Fitting a Helical Minibinder to a Cyanobacterial L,D-Transpeptidase

A site that mixes oily side chains with hydroxyls and exposed backbone poses a double problem: a binder must cover the nonpolar patches without leaving buried polar groups short of hydrogen bonds. The target here, an L,D-transpeptidase from Cyanophyceae, presented such a surface to an 88-residue minibinder. All structures and changes in binding were computed, and none was measured.

Target sequence: MNFWQVLATTTVITTLSTNLVQGAEMIATQTDETIGIGLKVYQVQLIDDNGQTVDTIRAVSGRAGKQTPSHKAGSQTPLPFGIYQFSMPGSVSHPGGEFGGAWSPIIPTFETGRSGIGLHYDPSAFKNNGQAGTAGCLATPTIEEREIMTQFIRAYKPTQITVRDSSLPNLPNRKPLSLPFTESL

Starting binder: QSLQEQMNMFLFLVHMMQQYADDQGGNEEDQKFFKRLEEAFKKNPEKAVEKNRPVLKEFIELMKNGKNPSPEELEKFRKEMKKKLDEQ

Backbone model:
């Protein structure tokens, strides 16, 4: 290996490490609010490179009646709390079919039995027929929120999403209700 | 299809096979297989796509046409991907 090849390899590694440390992110906080037939709402902050929340959207996870997150594969419960990395930052595919478009895969940074997790849209979120929810992915309940999420992922290329619980007493309540944009949800 | 798109769709196919299996009651052998596929992708995503390119092209074509794979097609994809995973 010549000197130039060594320097080029080192530079690429350093650049990739720097990019992985910086960037936009998402924070999904499970709340006690529900929609449809009992799907718990996640408040999802879309956070730019400067740490500023540029928008907040809703999401749901897991099937109705199975709303306690778990590490058990096949449980159809919400994705476990923890930090996930976007597999391909900035990438949103639009698969056709009944999934409503939008797919961006995320991979846990922690040990779990769960696999096949991503962000998408859930067209079943408001259905009353007992089929509501996801098998564990985190999904927006409306097309409008799908589009906001898609535009954010493509434009800001977030590298991670944190999924956390705010139903515990020691987490501060979100300041509710007086934000101008909450009526557009 | 770009490599990045094929990588994204590889993980979507894993998701769809897992969702179908879970809807059928699930079993631990299938869950171990899905974890093996995801681990193989994490180790070398380009190689995982290359080894499974015929399956991915067929799956991508179905999704472009607005169709979900049938249970028979998902089982076919699972068997073909397992065969490739069991090879070196």
């Amino acid at each position: 290996m010549n000197f130039w090849q060594v320097l080029a390899t080192t530079t690429v590694i350093t650049t990739l490490s720097t990019n992985l440390v910086q960037g936009a992110e998402m924070i999904a906080t499970q709340t006690d609010e529900t929609i449809g037939i009992g799907l718990k709402v996640y408040q999802v902050q879309l956070i730019d490179d400067n740490g500023q929340t540029v928008d907040t959207i809703r999401a749901v996870s897991g099937r109705a009646g199975k709303q306690t997150p778990s590490h058990k594969a096949g449980s159809q419960t919400p994705l476990p709390f923890g930090i996930y990395q976007f597999s391909m930052p900035g990438s949103v595919s639009h698969p056709g079919g009944e999934f409503g478009g939008a797919w961006s895969p995320i991979i846990p940074t922690f040990e779990t039995g769960r696999s096949g997790i991503g962000l998408h849209y859930d067209p079943s979120a408001f259905k009353n027929n007992g089929q509501a929810g996801t098998a564990g992915c985190l999904a927006t309940p409306t097309i409008e929120e799908r589009e906001i999420m898609t535009q954010f992922i493509r434009a800001y290329k977030p590298t991670q999403i944190t999924v956390r619980d705010s139903s515990l007493p020691n987490l501060p309540n979100r300041k509710p209700l007086s934000l101008p944009f909450t009526e557009s949800l | 299809q770009s490599l990045q798109e094929q990588m994204n769709m590889f993980l979507f196919l894993v998701h769809m096979m897992q969702q179908y299996a879970d809807d059928q009651g699930g079993n631990e052998e299938d869950q171990k297989f899905f974890k093996r596929l995801e681990e193989a992708f994490k180790k070398n995503p380009e190689k995982a796509v290359e080894k499974n390119r015929p399956v991915l092209k067929e799956f991508i074509e179905l999704m472009k046409n607005g169709k979900n794979p049938s249970p028979e097609e998902l089982e076919k994809f699972r068997k073909e991907m397992k065969k490739k995973l069991d090879e070196q």

Each mutant was made from the best design so far and compared with it. Mutated residues always belong to the binder, and the partners they touch to the target.

The first mutant changed Met7 to Val and Gln18 to Met, both in helix 1. Met7 had rested on target Met88, and Gln18 had hydrogen-bonded to Ser115. The complex was predicted to form far less readily, and no reliable arrangement emerged. Valine is shorter and methionine lacks glutamine's amide, so either contact may have suffered.

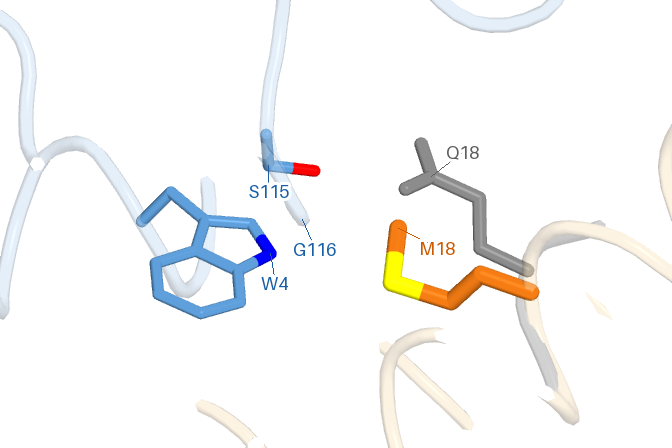
Gln18 to Met near target Ser115 and Gly116, with the old side chain gray, the new one orange and target residues blue. The close-ups each come from a single predicted structure, whose polar contacts are dashed; the text follows the consensus of the predictions, so the two can differ.

Next came Met16 to Glu, Lys35 to Ser and Lys67 to Glu. Met16 had grazed target Phe99, Lys35 in helix 2 had bonded to the Thr112 backbone, and Lys67 had no lasting partner. Predicted affinity was greatly reduced, and the binder's placement became uncertain. Serine probably could not span lysine's distance to the target.

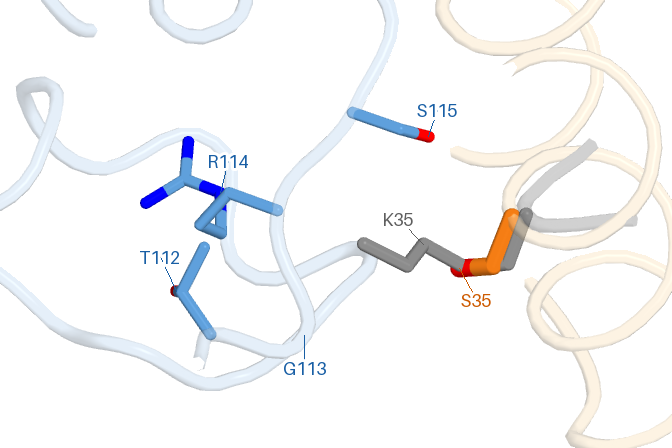
Lys35 to Ser beside target Thr112 through Ser115.

Asn8 to Met, Leu11 to Asn and Asp22 to Asn were combined. Asn8 had bonded to target Ser91, Ser93 and Trp103, Leu11 had covered Pro105, and Asp22 had met Gly74 and Gln76. This binder was severely impaired in predicted binding, with no trustworthy complex. An amide against the nonpolar proline ring was one plausible cause.

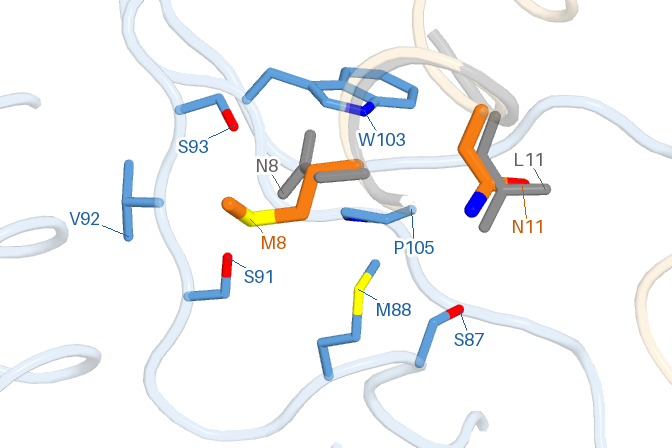
Asn8 to Met and Leu11 to Asn, overlaid on the earlier pose, near target Met88, Ser91 and Pro105.

Phe12 to Pro accompanied Glu38 to Asp. Phe12 had nestled among target Pro95, Phe99 and Trp103, while Glu38 had bonded to the Gly116 backbone. The modelled interaction was far weaker, and its geometry unresolved. Proline disrupts helices, and aspartate may have fallen short of the backbone.

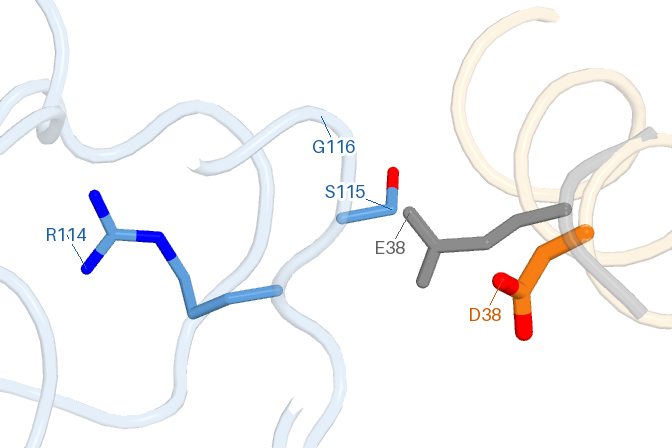
Glu38 to Asp, overlaid on the earlier pose, beside target Arg114, Ser115 and Gly116.

Another mutant carried Met9 to Phe, Leu11 to Phe and Lys35 to Met. Met9 had brushed target Ser93 and Pro95, with Leu11 on Pro105 and Lys35 bonded to Thr112. These mutations made for a much worse predicted binder that found no definite position. The rings may have crowded the interface, and methionine could not donate lysine's hydrogen bond.

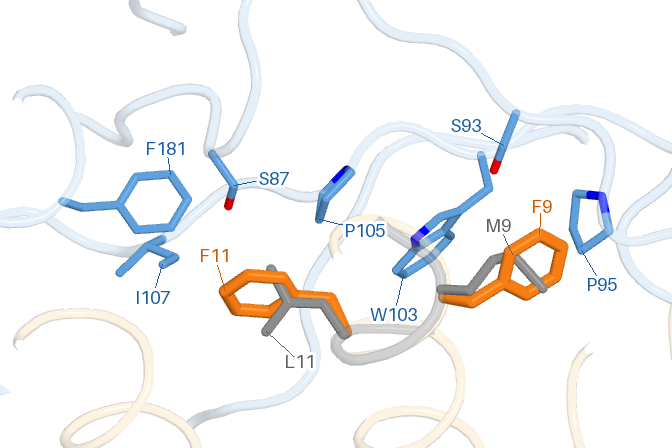
Leu11 to Phe and Met9 to Phe near target Ser93, Pro95 and Pro105.

Leu11 to Ile, Gln18 to Arg and Gln19 to Leu altered the residues facing target Pro105, Ser115 and Ala135, respectively. Computed affinity fell steeply, again without a dependable structure. Isoleucine's branching near the backbone, or arginine's charge close to target Arg114, may have interfered.

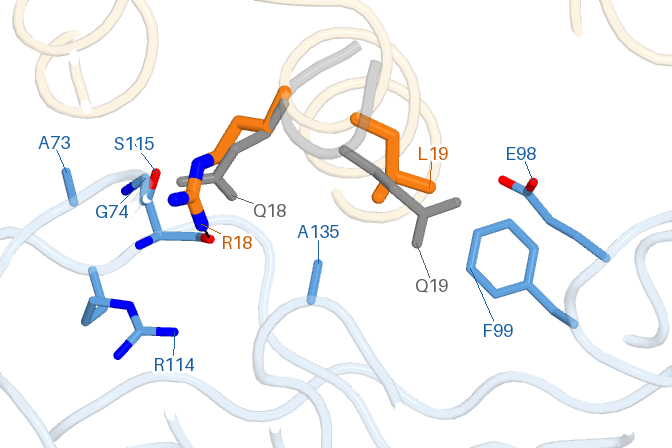
Gln18 to Arg and Gln19 to Leu near target Arg114, Ser115 and Ala135.

Leu11 to Met was paired with Asn68 to Lys. Leu11 had lain on target Pro105, while Asn68, in a loop, had skimmed Gly97 and Glu98. The complex was predicted to form more readily, and both mutations were kept. Met11 still covered Pro105, perhaps fitting more flexibly, and Lys68 reached Phe99, bringing positive charge near Glu98. Either could have supplied the gain.

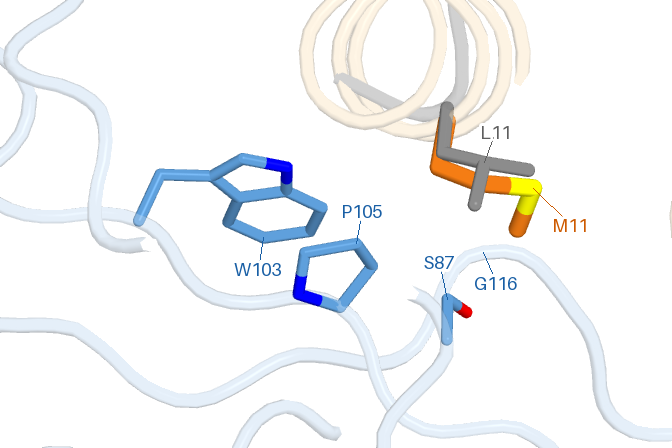
Leu11 to Met beside target Trp103 and Pro105.

Glu5 to Asn and Gln18 to Tyr followed. Glu5 had only grazed target Ser93, whereas Gln18 had bonded to the Ser115 backbone. Predicted affinity was reduced. Asn5 remained marginal, Tyr18 leaned on Ser115 without bonding, and binder Asn8 left Pro105. The lost hydrogen bond was a likely cost.

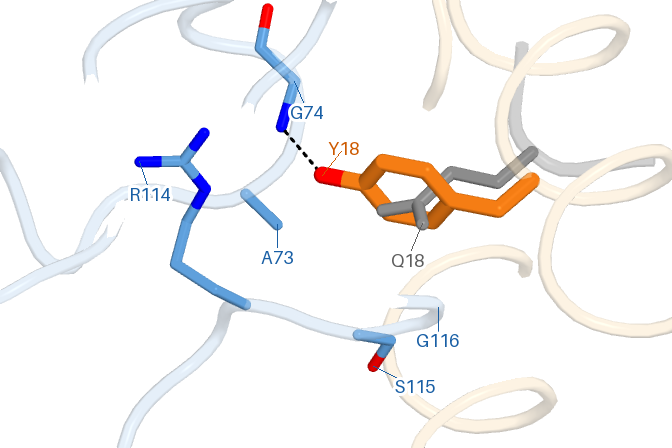
Gln18 to Tyr near target Arg114, Ser115 and Gly116.

Met11 to Leu was combined with Glu38 to Asn. Met11 had covered target Pro105, and Glu38 had touched Ile107 and Ser115 while bonding to Gly116. The binder was badly impaired in modelled binding. Leu11 retained Pro105, but Asn38 traded the Gly116 bond for one to Ser115, and binder Gln18 and Lys35 lost their backbone bonds. The shorter residue 38 had probably unsettled a shared polar network.

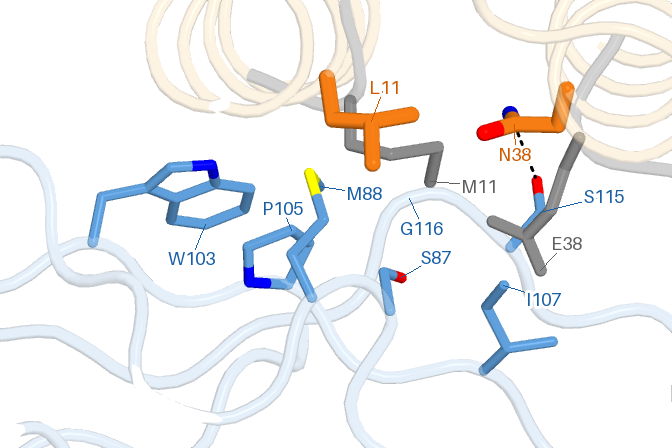
Glu38 to Asn and Met11 to Leu near target Pro105, Ile107, Ser115 and Gly116.

Phe12 to His and Glu38 to Asp changed the residues meeting the target's Pro95, Phe99 and Trp103 cluster and its Gly116 backbone. The predicted interaction was much weaker, with no credible docking. Histidine may have been too polar for the cluster, although the aspartate shared with an earlier mutant was equally suspect.

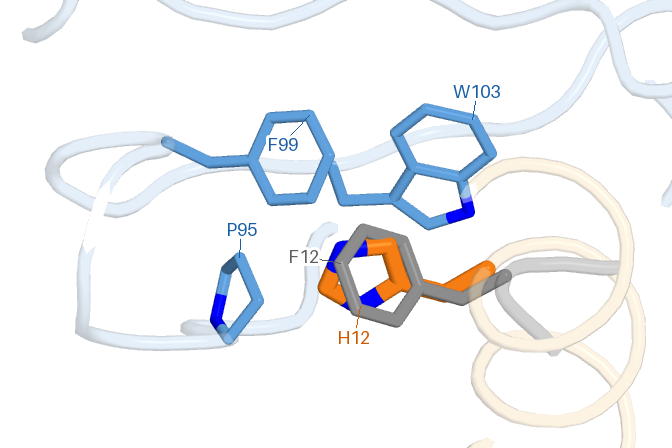
Phe12 to His among target Pro95, Phe99 and Trp103.

Gln4 to Glu and Gln31 to Asn came next. Gln4 had rested against target Met88 and Ser91, and Gln31 against Ala73. The pair made for a better predicted binder and was carried forward. Glu4 now hydrogen-bonded to Ser91, and Asn31 to the Ala73 backbone. Each had turned a simple contact into a bond, which plausibly secured the ends of the interface.

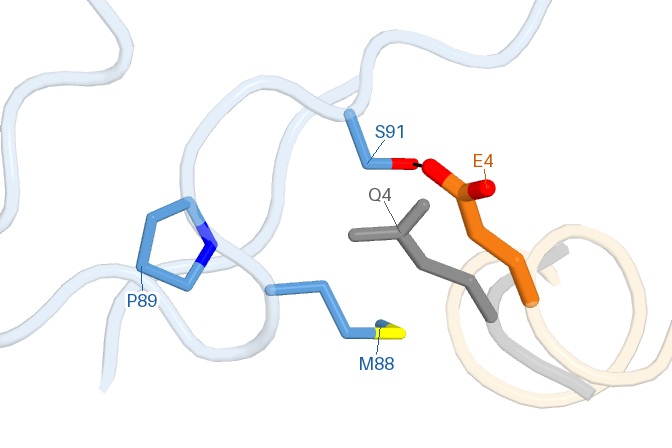
Gln4 to Glu beside target Met88 and Ser91.

Met7 to Leu, Asn8 to Leu and Lys42 to Val were made together. Met7 had touched target Met88, Asn8 had bonded to Ser91, Ser93 and Trp103, and Lys42 had lain along Ile107. Computed affinity climbed, and all three were retained. Leu7 and Val42 kept their partners, though binder Phe41 left Ile107. Leu8 gave up the serine bonds but kept the backbone bond to Trp103, and fitted against Met88, Ser91, Val92, Ser93 and Pro105. Broader nonpolar burial probably outweighed the lost bonds, though no mutation was tested alone.

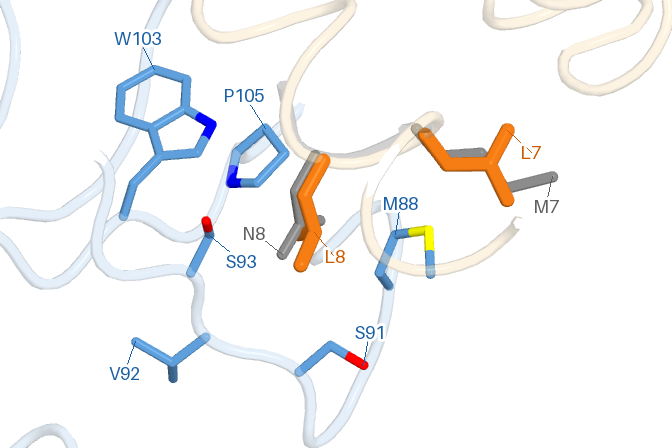
Asn8 to Leu and Met7 to Leu against target Met88, Val92 and Pro105.

Glu75 to Asp and Lys83 to Glu altered helix 4, where neither residue had a lasting partner. The complex was predicted to form about as readily. The replacements also stayed clear of the target, which likely explained the indifference, and were not kept.

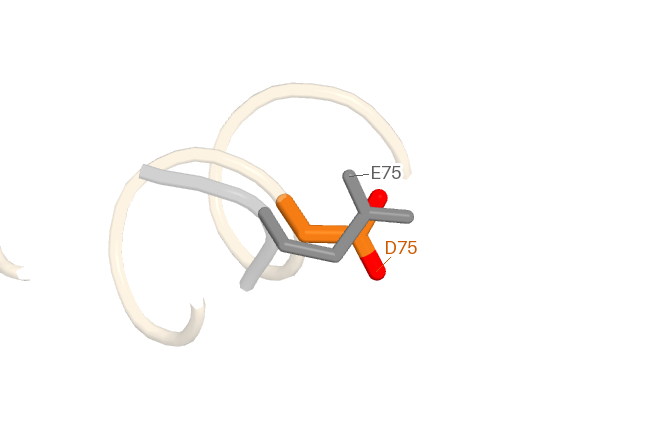
Glu75 to Asp, with no target residue near enough to draw.

Gln19 to Glu, Asp30 to Asn and Phe77 to Lys followed. Only Gln19 had a steady contact, with target Ala135. Predicted affinity was essentially unchanged, and the mutant was set aside. Glu19 gained a salt bridge to Arg63, but binder Lys68 lost one to Glu98, so the effects may have cancelled.

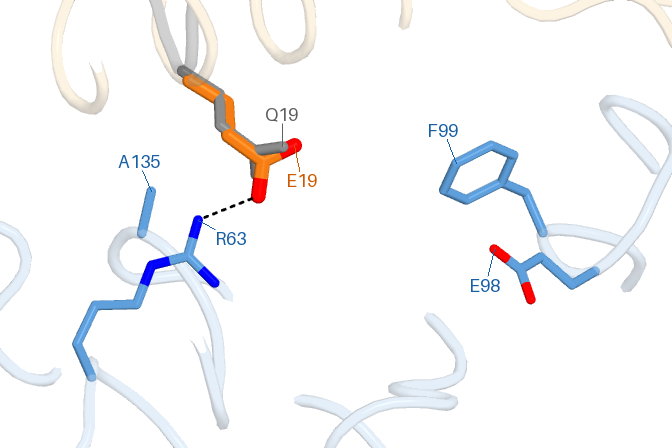
Gln19 to Glu near target Arg63 and Ala135.

Asn27 to Asp, in a loop, and Glu46 to Val, in helix 3, replaced residues without persistent target contacts. The binder was about unchanged in modelled binding. Neither new side chain engaged the target, and neither was adopted.

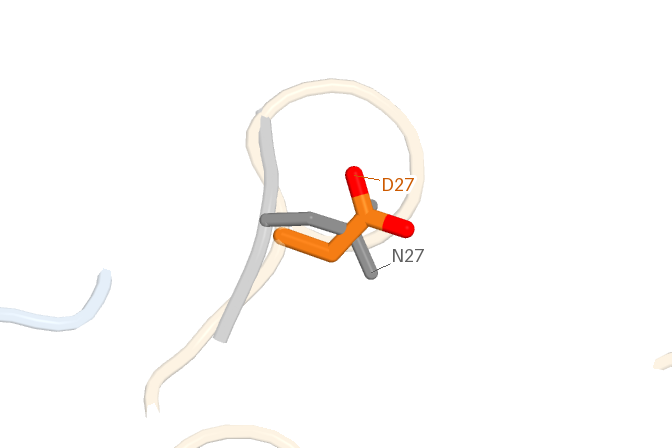
Asn27 to Asp, with no target residue close enough to show.

Phe12 to Met was joined by Phe41 to Gln. Phe12 had sat among target Pro95, Phe99 and Trp103, and Phe41 had just reached Ser87. The predicted interaction was far weaker. Met12 kept the same partners and Gln41 brushed Ile107, so the contacts did not explain the loss. Aromatic packing at 12, or Phe41's support of the binder's fold, may have mattered.

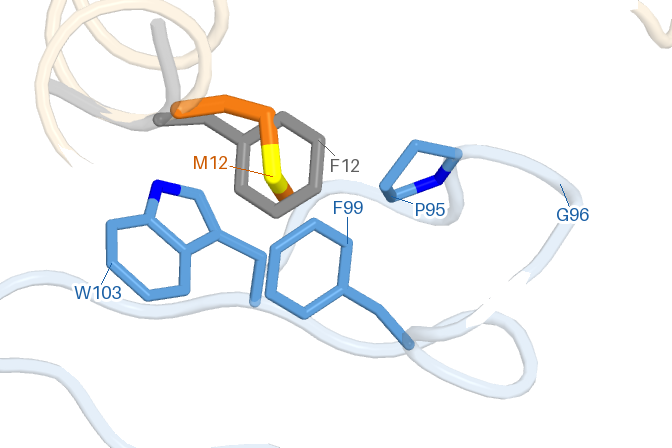
Phe12 to Met among target Pro95, Phe99 and Trp103.

Leu8 to Ile, Gln19 to Asn and Glu38 to Tyr altered residues that had met the target's Met88 patch, Ala135 and Gly116, respectively. They made for a much worse predicted binder. Ile8 lost Met88, and Asn19 scarcely reached Ala135. Tyr38 spread onto Pro108 and bonded to the Ile106 backbone instead of Gly116, while binder Lys35 lost its bond to Arg114. The added contacts apparently could not replace those lost.

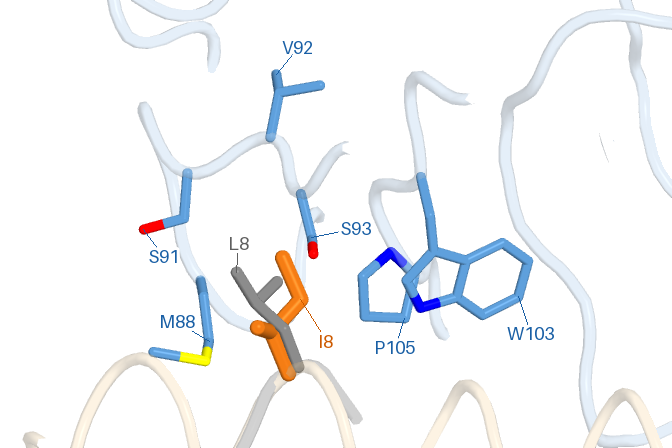
Leu8 to Ile near target Met88, Val92 and Pro105.

Leu8 to Gln was paired with His15 to Tyr. Leu8 had lain among target Met88, Val92 and Pro105, and His15 had touched Trp103 and Cys137 while bonding to the Gly116 backbone. Computed affinity slipped. Gln8 bonded to Ser91 but left Val92, and Tyr15 reached Phe99 but lost the Gly116 bond. Either exchange could have been responsible.

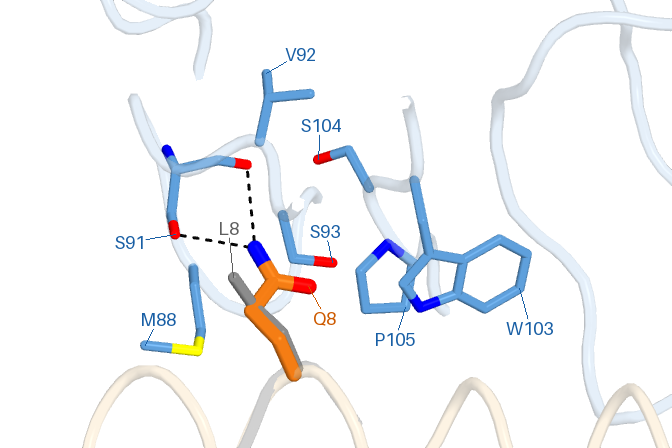
Leu8 to Gln near target Ser91, Val92 and Pro105.

The best design overall therefore carried Gln4 to Glu, Met7 to Leu, Asn8 to Leu, Leu11 to Met, Gln31 to Asn, Lys42 to Val and Asn68 to Lys. It was predicted to bind far better than the starting binder, with a confidently modelled interface.

Final binder: QSLEEQLLMFMFLVHMMQQYADDQGGNEEDNKFFKRLEEAFVKNPEKAVEKNRPVLKEFIELMKNGKKPSPEELEKFRKEMKKKLDEQ

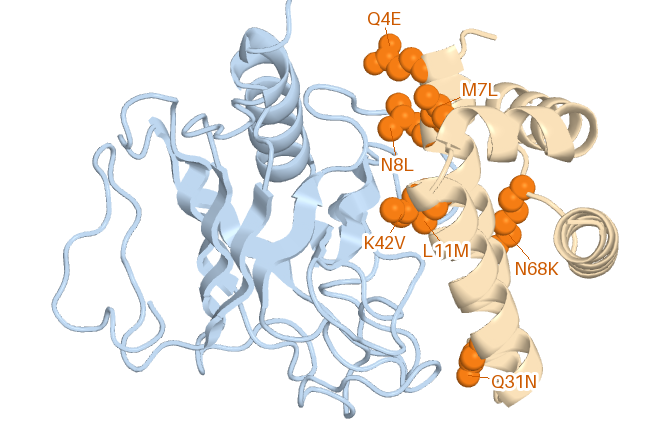
The final complex, with the target pale blue, the binder pale orange and side chains that differ from the start as orange spheres.

Although every mutation came in combination, the predictions favored a consistent arrangement. Helix 1 carried the nonpolar core, with leucines at 7 and 8 on target Met88, methionine at 11 on Pro105, and phenylalanine at 12 among Pro95, Phe99 and Trp103. Valine at 42 covered target Ile107. The target's loop from Thr112 to Gly116 called for hydrogen-bonding partners of the right length: binder His15, Gln18, Lys35 and Glu38. At the rim, binder Glu4, Asp23, Asn31 and Lys68 paired with target Ser91, Arg63, Ala73 and Glu98, respectively. The predictions disfavored mutants that replaced Phe12, shortened or enlarged Glu38, or gave up bonds to that loop's backbone, and mutants confined to positions away from the target offered little.